The target was a 2'-5' RNA ligase family protein from an unclassified Bradyrhizobium.

Target sequence: MSRFKMPIAVTMHLDAASAASVREIWRVLAESGIDSDRHRLGYAPHITLATYADDVAACLIAQAVRKLAKQWEPAPVKLIALGIFPGTRSVLWIVPTVSRLLLERHAELQAALPGVQPSFHYQPGQWVPHVTISGPLVDPTLGVSKLAPMWQPIEGWLEQIEIVRFRPIQVLESFQLLRHRSK

Starting nanobody, numbered sequentially along the chain: QVQLVESGGGLVQAGGSLRLSCAASGFTSSNYIMGWYRQAPGKEREFVAAIESIDGSTYYADSVKGRFTISRDNAKNTVYLQMNSLKPEDTAVYYCAVLLLTPADYSGEPDYWGQGTQVTVSS

Here is the predicted structure of the unmutated complex.
């Protein structure tokens, strides 16, 4: 069984207006001939909290996430910059401000799954929160040149959490985060 | 430029063994999954085995578990596939493949492929 073939992800989703802004960026990259991966993927803009190998029991993840989703409310998010994960094949992404609340949610997910190891980049101390906007690129400078002049910060909310497999997309569970009654 | 060079393929009788090697160069990431796929004539390419660079975790397709062993020589940037108890249905072109991991890399499909090496298992 291959770990990198059908990973399970826990994702937090942007509100509709913020998601539309990110989808416009995906569309611009696709229509310019630079990259169409996210435009064609069929999954909404999100920040991934963790991924797990496909041999991790999905019901165990769903149990933990369901409990957290009852406790969590929509979280504010600010998407403030364009980033590059560099390498032989680079990835473009949108940089969120890394709030205490965002870090706490990442830590709470790990704590709710004791003995379950997430993929390396989602382990404590290794996580870089991000909204992905491209697939792997040999030359990221074309994307940066296209996007930088049009970039504007996006302020919104993370208001939904999902458990999903990618390629193809299969949403296993989806939870709306609800604002609890306030004074 | 990324290069993956396979070697060790050949013709072998059923029940025999072969050891494939893949030497990798030209990528800067220390975090990757490297492994083997195979493609028989008229069939889709299928996963065989993989090993993680960071912790050495190994993964196998069900069809090869117990017969194939993947390993890595960290000093040589080389992975090996020891194939024992070979069957005619193992006949295929075997491809070395690498998935370079970044915080955002989520495709599950390898980024780079070798040229392939033929393995033929006669009955």
């Amino acid at each position: 069984m291959s770990r990198f073939k059908m990973p399970i992800a826990v994702t937090m989703h942007l509100d509709a207006a913020s998601a539309a802004s990110v989808r416009e960026i995906w569309r611009v990259l696709a229509e310019s001939g630079i990259d169409s991966d996210r435009h064609r993927l069929g999954y909404a803009p999100h920040i991934t909290l963790a991924t797990y190998a496909d041999d991790v029991a999905a019901c165990l993840i769903a149990q933990a996430v369901r409990k957290l989703a009852k406790q969590w409310e929509p979280a504010p998010v600010k998407l403030i910059a364009l980033g590059i994960f560099p390498g032989t094949r680079s990835v473009l992404w949108i940089v969120p401000t890394v709030s205490r609340l965002l870090l706490e949610r990442h830590a709470e997910l790990q704590a709710a799954l004791p003995g379950v190891q997430p993929s390396f980049h989602y382990q404590p101390g290794q996580w870089v929160p991000h909204v992905t906007i491209s697939g792997p690129l040999v030359d990221p400078t074309l994307g940066v040149s296209k996007l930088a002049p049009m970039w504007q910060p996006i302020e919104g909310w993370l208001e939904q959490i999902e458990i999903v497999r990618f390629r193809p997309i299969q949403v296993l569970e989806s939870f709306q985060l609800l604002r609890h009654r306030s004074k | 430029q990324v290069q993956l060079v396979e070697s060790g393929g050949g013709l072998v009788q059923a029940g025999g063994s072969l050891r494939l090697s893949c030497a990798a160069s030209g990528f800067t990431s220390s975090n990757y999954i490297m492994g083997w796929y195979r493609q028989a004539p008229g069939k889709e390419r299928e996963f065989v085995a993989a090993i993680e660079s960071i912790d050495g975790s190994t993964y196998y397709a069900d069809s090869v578990k117990g017969r194939f062993t993947i390993s890595r020589d960290n000093a040589k940037n080389t992975v090996y596939l020891q194939m024992n108890s070979l069957k005619p249905e193992d006949t295929a072109v075997y491809y070395c493949a690498v998935l370079l991991l970044t915080p955002a890399d989520y495709s599950g499909e390898p980024d780079y492929w070798g040229q392939g090496t033929q393995v033929t298992v006669s009955s």

All structures and outcomes here were computed rather than measured, with each change judged by how its predicted interface looked.

## Mutant 1: Y106D

The Y106D variant showed essentially unchanged predicted binding. In the binder's CDR3 loop, Tyr106 had rested against the target's Pro7. Aspartate gave that up, formed salt bridges with the target's Arg38 and Arg167, touched Phe166 and hydrogen-bonded to Arg167 through the backbone. It also came close to the target's negatively charged Asp37, so gains and costs may have cancelled. The starting design remained the current lead.

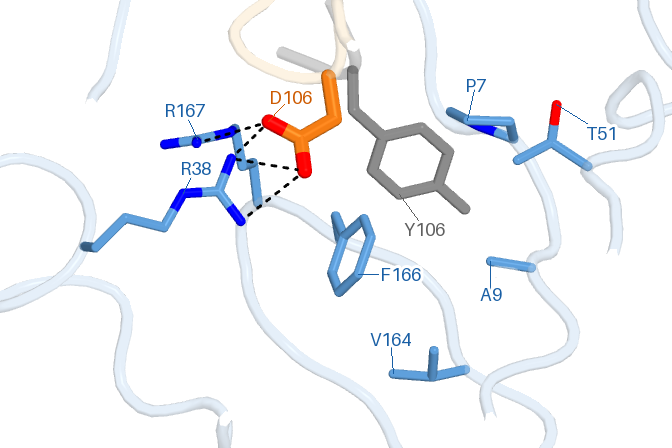
Y106D beside the target's Pro7, Arg38, Phe166 and Arg167, with the old side chain in gray, the new one in orange and target residues in blue. Dashes in these pictures mark polar contacts in a single prediction; the text goes by what most predictions agree on, which may be fewer bonds.

## Mutant 2: P103I

The thing to know about P103I is that it greatly weakened the predicted interaction. Pro103, in CDR3, had nestled among the target's Phe85, His121 and Val128, with backbone hydrogen bonds to Tyr122 and His130. With isoleucine, the binder could not be placed reliably, leaving no new contacts to interpret. Proline's compact ring restrains the backbone and may have shaped the loop for this site. The substitution was dropped.

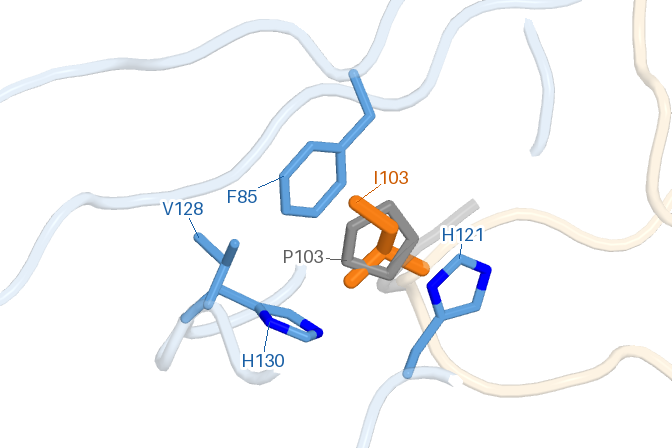
P103I with the target's Phe85, His121, Val128 and His130.

## Mutant 3: Y106D+G108Y

With Y106D+G108Y, the model suggested that the binder may well hold the target more avidly. Asp106 again paired with the target's Arg38 and Arg167. Nearby in CDR3, Gly108 had only grazed the target's Phe4, whereas tyrosine lay against both Phe4 and Pro7. The binder's Glu44 and Glu46 also reached the target's Met1 and Ser2, and its Thr102 gained a backbone hydrogen bond to His121.

Since Y106D alone had been neutral, the gain probably came from Tyr108, whose broad ring suits aromatic and proline neighbors. The double mutant became the current lead.

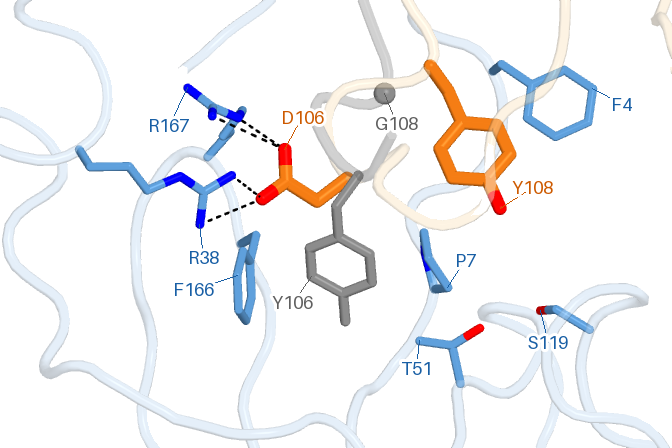
Y106D+G108Y with the target's Phe4, Pro7, Arg38, Phe166 and Arg167.

## Mutant 4: P110H

The P110H variant showed poorer binding in the prediction. In the current lead, CDR3's Pro110 only brushed the target's Arg89, and histidine found no lasting partner. The whole binder shifted, gaining contacts with the target's Ser2, Phe4 and Thr88, while its Asn31 left Phe120 and its Glu44 and Glu46 left Met1 and Ser2. This proline may have mattered more for loop shape than for direct contact, and it stayed.

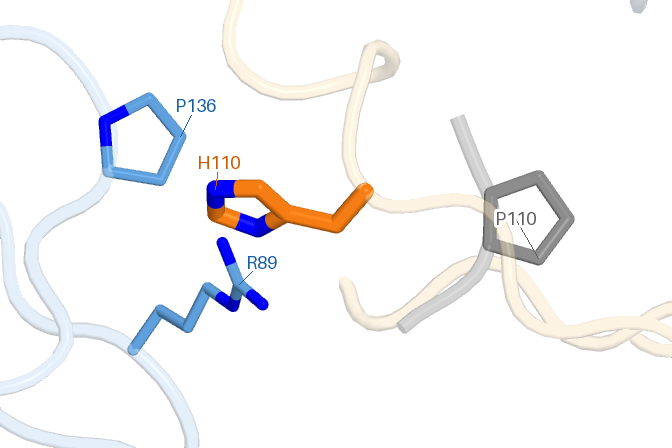
P110H near the target's Arg89 and Pro136.

## Mutant 5: E109Q

E109Q left the modelled interaction about where it was. Glu109, in CDR3, had made only glancing contact with the target's Arg89, and glutamine made no consistent contact. The binder's Asn31 also slipped off the target's Phe120. In this pose the negative charge had no firm partner, which may be why removing it cost little. The current lead was unchanged.

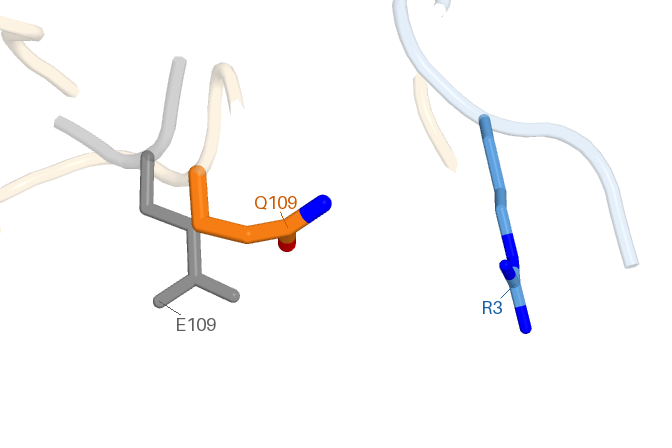
E109Q near the target's Arg3.

## Mutant 6: E52Y

With E52Y, the binder was predicted to grip the target more avidly. The local contacts did little to explain this: Glu52, in CDR2, had no stable partner, and tyrosine merely skimmed the target's Lys5.

The larger changes lay elsewhere. The binder's framework residue Tyr37 settled against the target's Phe4 and hydrogen-bonded to the backbone of Arg3 and Phe4. Meanwhile, the binder's Glu44, Glu46 and Tyr59 lost their contacts with Met1, Ser2 and Phe4, respectively. The substitution may have favored a better seating of the target's N-terminal segment. It joined the current lead.

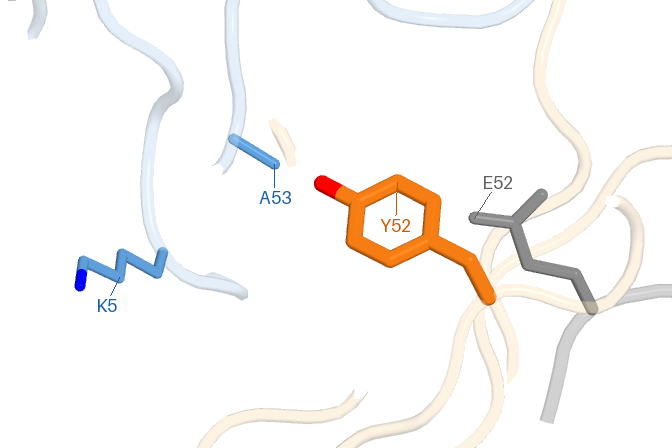
E52Y with the target's Lys5 and Ala53.

## Mutant 7: E109D

The E109D variant showed weaker predicted binding. In the updated lead, the binder's Glu109 had a salt bridge with the target's Arg3 and a backbone hydrogen bond to Arg89. Aspartate kept the salt bridge but lost the hydrogen bond. Being one carbon shorter, it may have reached Arg3 only by pulling the loop away from Arg89. Glutamate was retained.

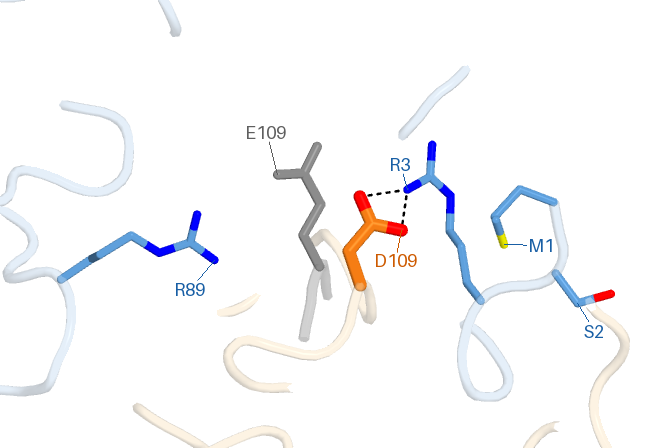
E109D with the target's Met1, Ser2, Arg3 and Arg89.

## Mutant 8: Y108G

The thing to know about Y108G is that it loosened the modelled interaction. The binder's Tyr108 had covered the target's Phe4, Met6 and Pro7. Returning to glycine preserved the hydrogen bond between its backbone and that of Phe4 but removed the side-chain packing, and a new contact from the binder's Ala97 to Phe4 did not compensate. This reversion isolated the tyrosine's contribution, which probably came from burying nonpolar surface. Tyr108 stayed.

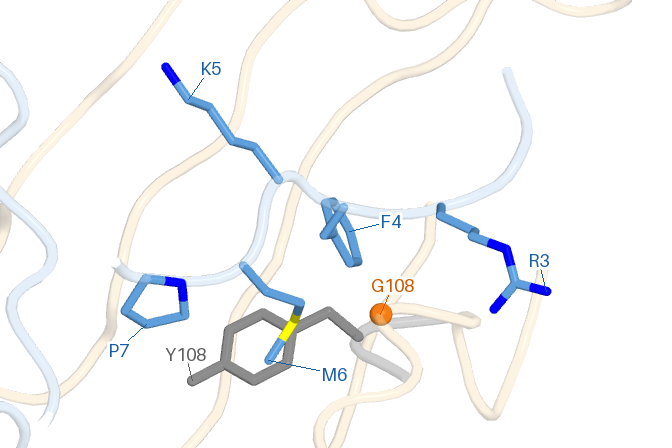
Y108G with the target's Phe4, Met6 and Pro7.

## Mutant 9: A50Q

With A50Q, the binder may well attach more tightly, according to the prediction. Ala50, in CDR2, had touched only the target's Phe4. Glutamine kept that contact, extended to Lys5 and hydrogen-bonded to its backbone, while the binder's Tyr108 also gained contact with Lys5. An extended stretch of chain leaves backbone groups exposed, and glutamine's long arm and amide tip seemed well suited to meeting them. This mutant became the current lead.

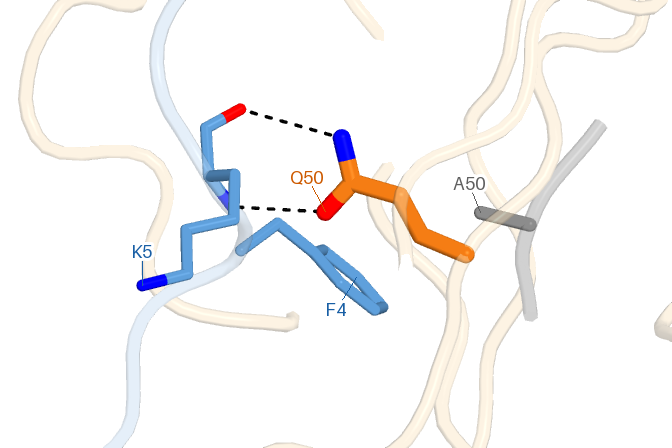
A50Q with the target's Phe4 and Lys5.

## Mutant 10: P103M

The P103M variant showed reduced binding in the model. Methionine kept the binder proline's contacts with the target's Phe85 and His121 and added Val128, although the binder's Tyr108 lost touch with Lys5. Together with the isoleucine result, this suggested that a nonpolar side chain was not enough and that the loop depended on proline's shape. Pro103 was kept.

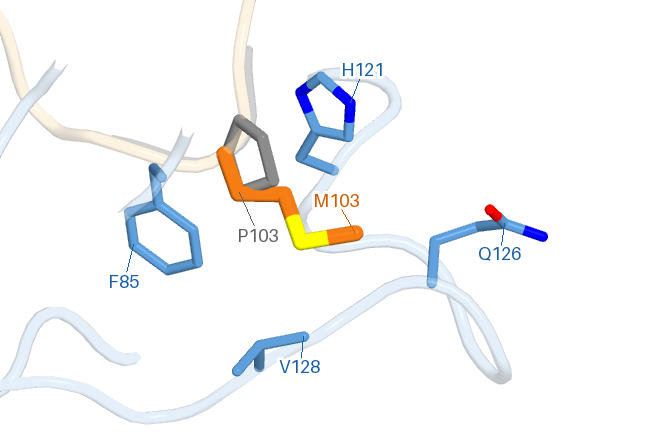
P103M with the target's Phe85, His121, Gln126 and Val128.

## Mutant 11: E109N

E109N weakened the predicted interaction. By now, the binder's Glu109 lay against the target's Met1 and Arg3 and formed salt bridges with both Arg3 and Arg89. The shorter, neutral asparagine held only Arg3, through packing and a hydrogen bond. A salt bridge gained between the binder's Asp106 and the target's Arg167 did not make up the difference.

Neutral glutamine had been tolerated earlier, but before these salt bridges appeared, so the value of the charge seemed to depend on the pose. Glu109 stayed.

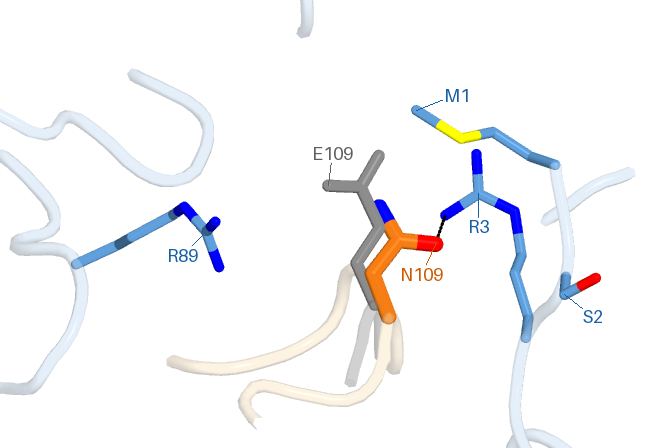
E109N with the target's Met1, Ser2, Arg3 and Arg89.

## Mutant 12: N31M+T102K

With N31M+T102K, the binder was expected to hold the target less avidly. In CDR1, methionine kept Asn31's contact with the target's Phe120 but lost its hydrogen bond to His121. In CDR3, Thr102 had lightly touched the target's Pro86 and His121, while lysine reached Arg89 and Val91 and hydrogen-bonded to the Arg89 backbone. The binder's Ala104 and Asp106 gained contacts too, though Asp106 neared the target's Asp37.

The lost hydrogen bond or a positive charge beside an arginine could have been responsible, but the substitutions were not tested separately. Neither was kept.

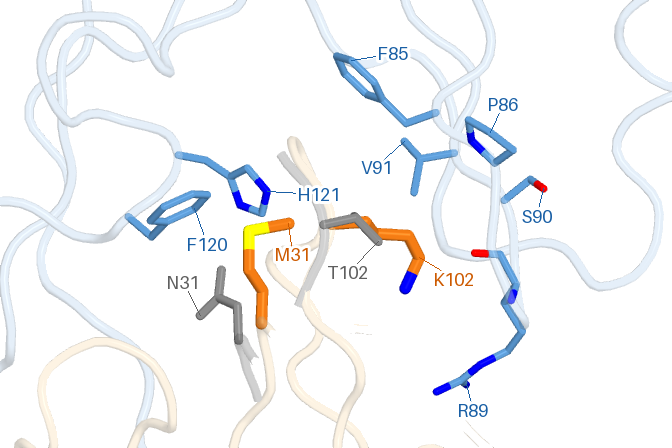
N31M+T102K with the target's Pro86, Arg89, Val91, Phe120 and His121.

## Mutant 13: P103F+E109R

The P103F+E109R variant showed far poorer predicted binding. Phenylalanine at binder position 103 touched the target's Phe85, His121 and Val128, as methionine had. Arginine at 109 still lay against the target's Met1 and Arg3, but it lost the salt bridges and set a positive charge next to Arg3. Both positions had already proved sensitive, so altered loop shape and charge repulsion may each have contributed. The pair was discarded.

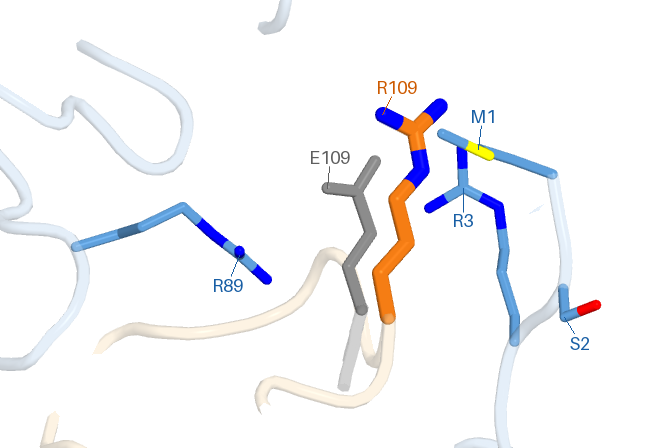
The E109R substitution with the target's Met1, Ser2, Arg3 and Arg89.

## Mutant 14: T102S+S107T

The thing to know about T102S+S107T is that it made little difference to the predicted interaction. Both CDR3 changes were conservative. Serine at 102 stayed at the fringe of the target's His121, and threonine at 107 preserved serine's backbone hydrogen bond to Arg3 and its contacts with Pro136 and Arg167.

The binder's Tyr52 and Tyr59 lost contact with the target's Ala53 and Asp55, and its Asp106 approached Asp37, with no clear net effect. Small hydroxyl side chains appeared adequate at both positions, and the current lead stood.

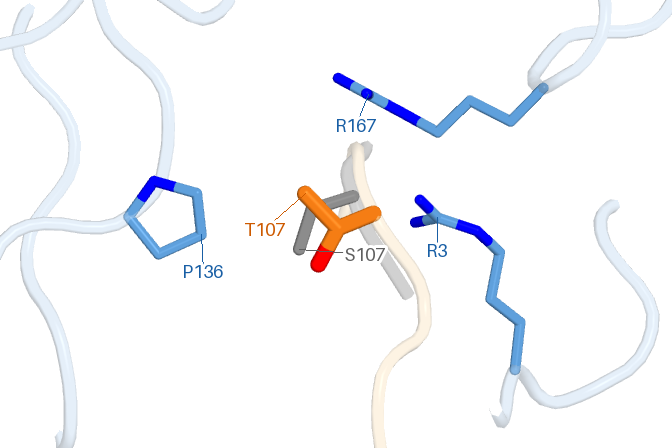
The S107T substitution with the target's Arg3, Pro136 and Arg167.

## Mutant 15: D106S+Y108R

With D106S+Y108R, the model pointed to less avid binding. Serine at binder position 106 kept the backbone hydrogen bond to the target's Arg167. Arginine at 108 retained the backbone pairing with Phe4 and still touched Phe4, Met6 and Pro7, trading tyrosine's packing against Lys5 for a hydrogen bond to its backbone. The binder's Tyr59 gained a hydrogen bond to the target's Asp54 backbone.

With so much preserved, the contacts gave no clear explanation. A flexible, charged chain may have covered the nonpolar patch less well than a ring, but losing the charge at 106 could also have mattered. Neither change was carried forward.

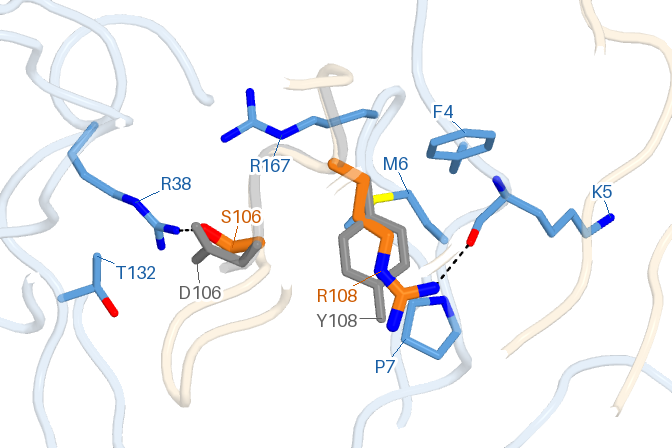
D106S+Y108R with the target's Phe4, Lys5, Met6, Pro7, Arg38 and Arg167.

## Mutant 16: S107L

The S107L variant showed poorer computed binding. Like the binder's Ser107, leucine made a backbone hydrogen bond to the target's Arg3 and touched Pro136 and Arg167. Next door, Asp106 gained a salt bridge with Arg167 but drew near the target's Asp37, while the binder's Tyr59 exchanged its Asp55 contact for a hydrogen bond to the Asp54 backbone. These changes did not clearly account for the result, though leucine may have been too bulky or too nonpolar here. Serine stayed.

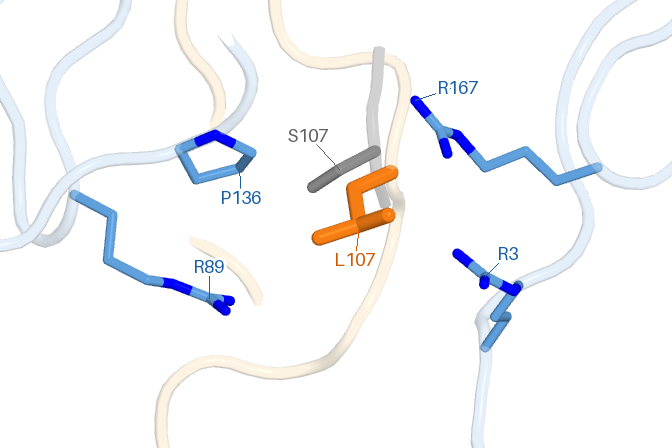
S107L with the target's Arg3, Arg89, Pro136 and Arg167.

## Mutant 17: S107I

S107I also weakened the modelled interaction. Isoleucine kept the same contacts with the target's Arg3, Pro136 and Arg167, so these offered no explanation. Threonine, which also branches close to the backbone, had been tolerated alongside T102S. That pointed to size or the missing hydroxyl as a likelier problem than branching. The current lead kept Ser107.

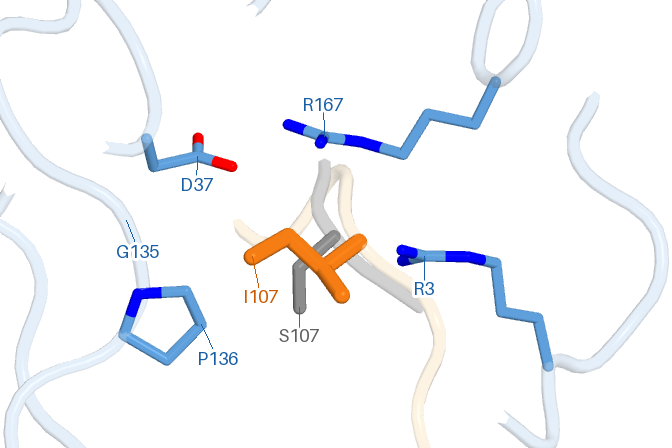
S107I with the target's Arg3, Gly135, Pro136 and Arg167.

## Mutant 18: L101A+E109Y

With L101A+E109Y, the binder was predicted to bind far less avidly. At CDR3 position 101, leucine and alanine alike only grazed the target's His121. Tyrosine at 109 lay along the target's Met1, Ser2 and Arg3 and hydrogen-bonded to Arg3, but the salt bridges with Arg3 and Arg89 were gone. The binder's Tyr52 left Ala53, and its Asp106 paired with Arg167 while nearing Asp37.

Losing the glutamate was a plausible cause, given the asparagine result, although Leu101 may also have supported the loop from within. Both substitutions were dropped.

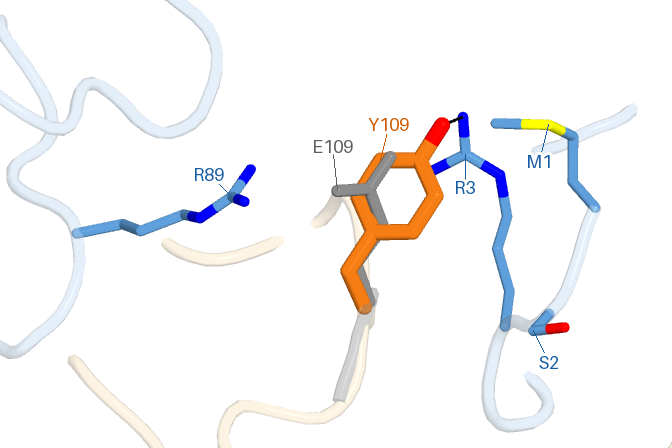
The E109Y substitution with the target's Met1, Ser2, Arg3 and Arg89.

## The resulting design

The best design overall was mutant 9, carrying A50Q+E52Y+Y106D+G108Y. Its interface was modelled with confidence, and its predicted binding was far better than that of the starting nanobody.

Final sequence: QVQLVESGGGLVQAGGSLRLSCAASGFTSSNYIMGWYRQAPGKEREFVAQIYSIDGSTYYADSVKGRFTISRDNAKNTVYLQMNSLKPEDTAVYYCAVLLLTPADDSYEPDYWGQGTQVTVSS

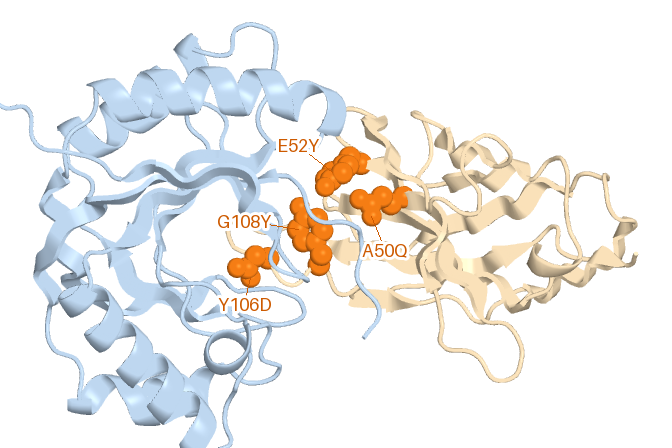
The final complex, with the target in pale blue, the binder in pale orange and the side chains that differ from the start as orange spheres.

## What this target wants from a binder

The predictions favored a binder that wrapped the target's N-terminal segment, above all Phe4, which was surrounded by the binder's Ile33, Tyr37, Phe47, Gln50, Leu99, Tyr108 and Pro110. An aromatic ring at 108 covered the stretch from Phe4 to Pro7, while polar groups on Tyr37 and Gln50 met its exposed backbone. Tyrosine was also preferred to glutamate at 52, where it ended up against the target's Ala53.

At a second patch, the binder's Pro103 and Ala104 sat against the target's Phe85, with Asn31 engaging Phe120 and His121. In the final pose, the models favored glutamate at 109, with the charge and reach to bridge the target's Arg3 and Arg89, and a small hydroxyl side chain at 107. Position 106 seemed more forgiving, as tyrosine and aspartate fared alike.

The predictions argued against replacing the prolines at 103 and 110, stripping the ring from 108, putting large nonpolar side chains at 107, and shortening Glu109 or removing its charge once it had arginine partners. Extra contacts alone were a poor guide, and the favored changes added packing or hydrogen bonds while leaving CDR3's prolines and Glu109 in place.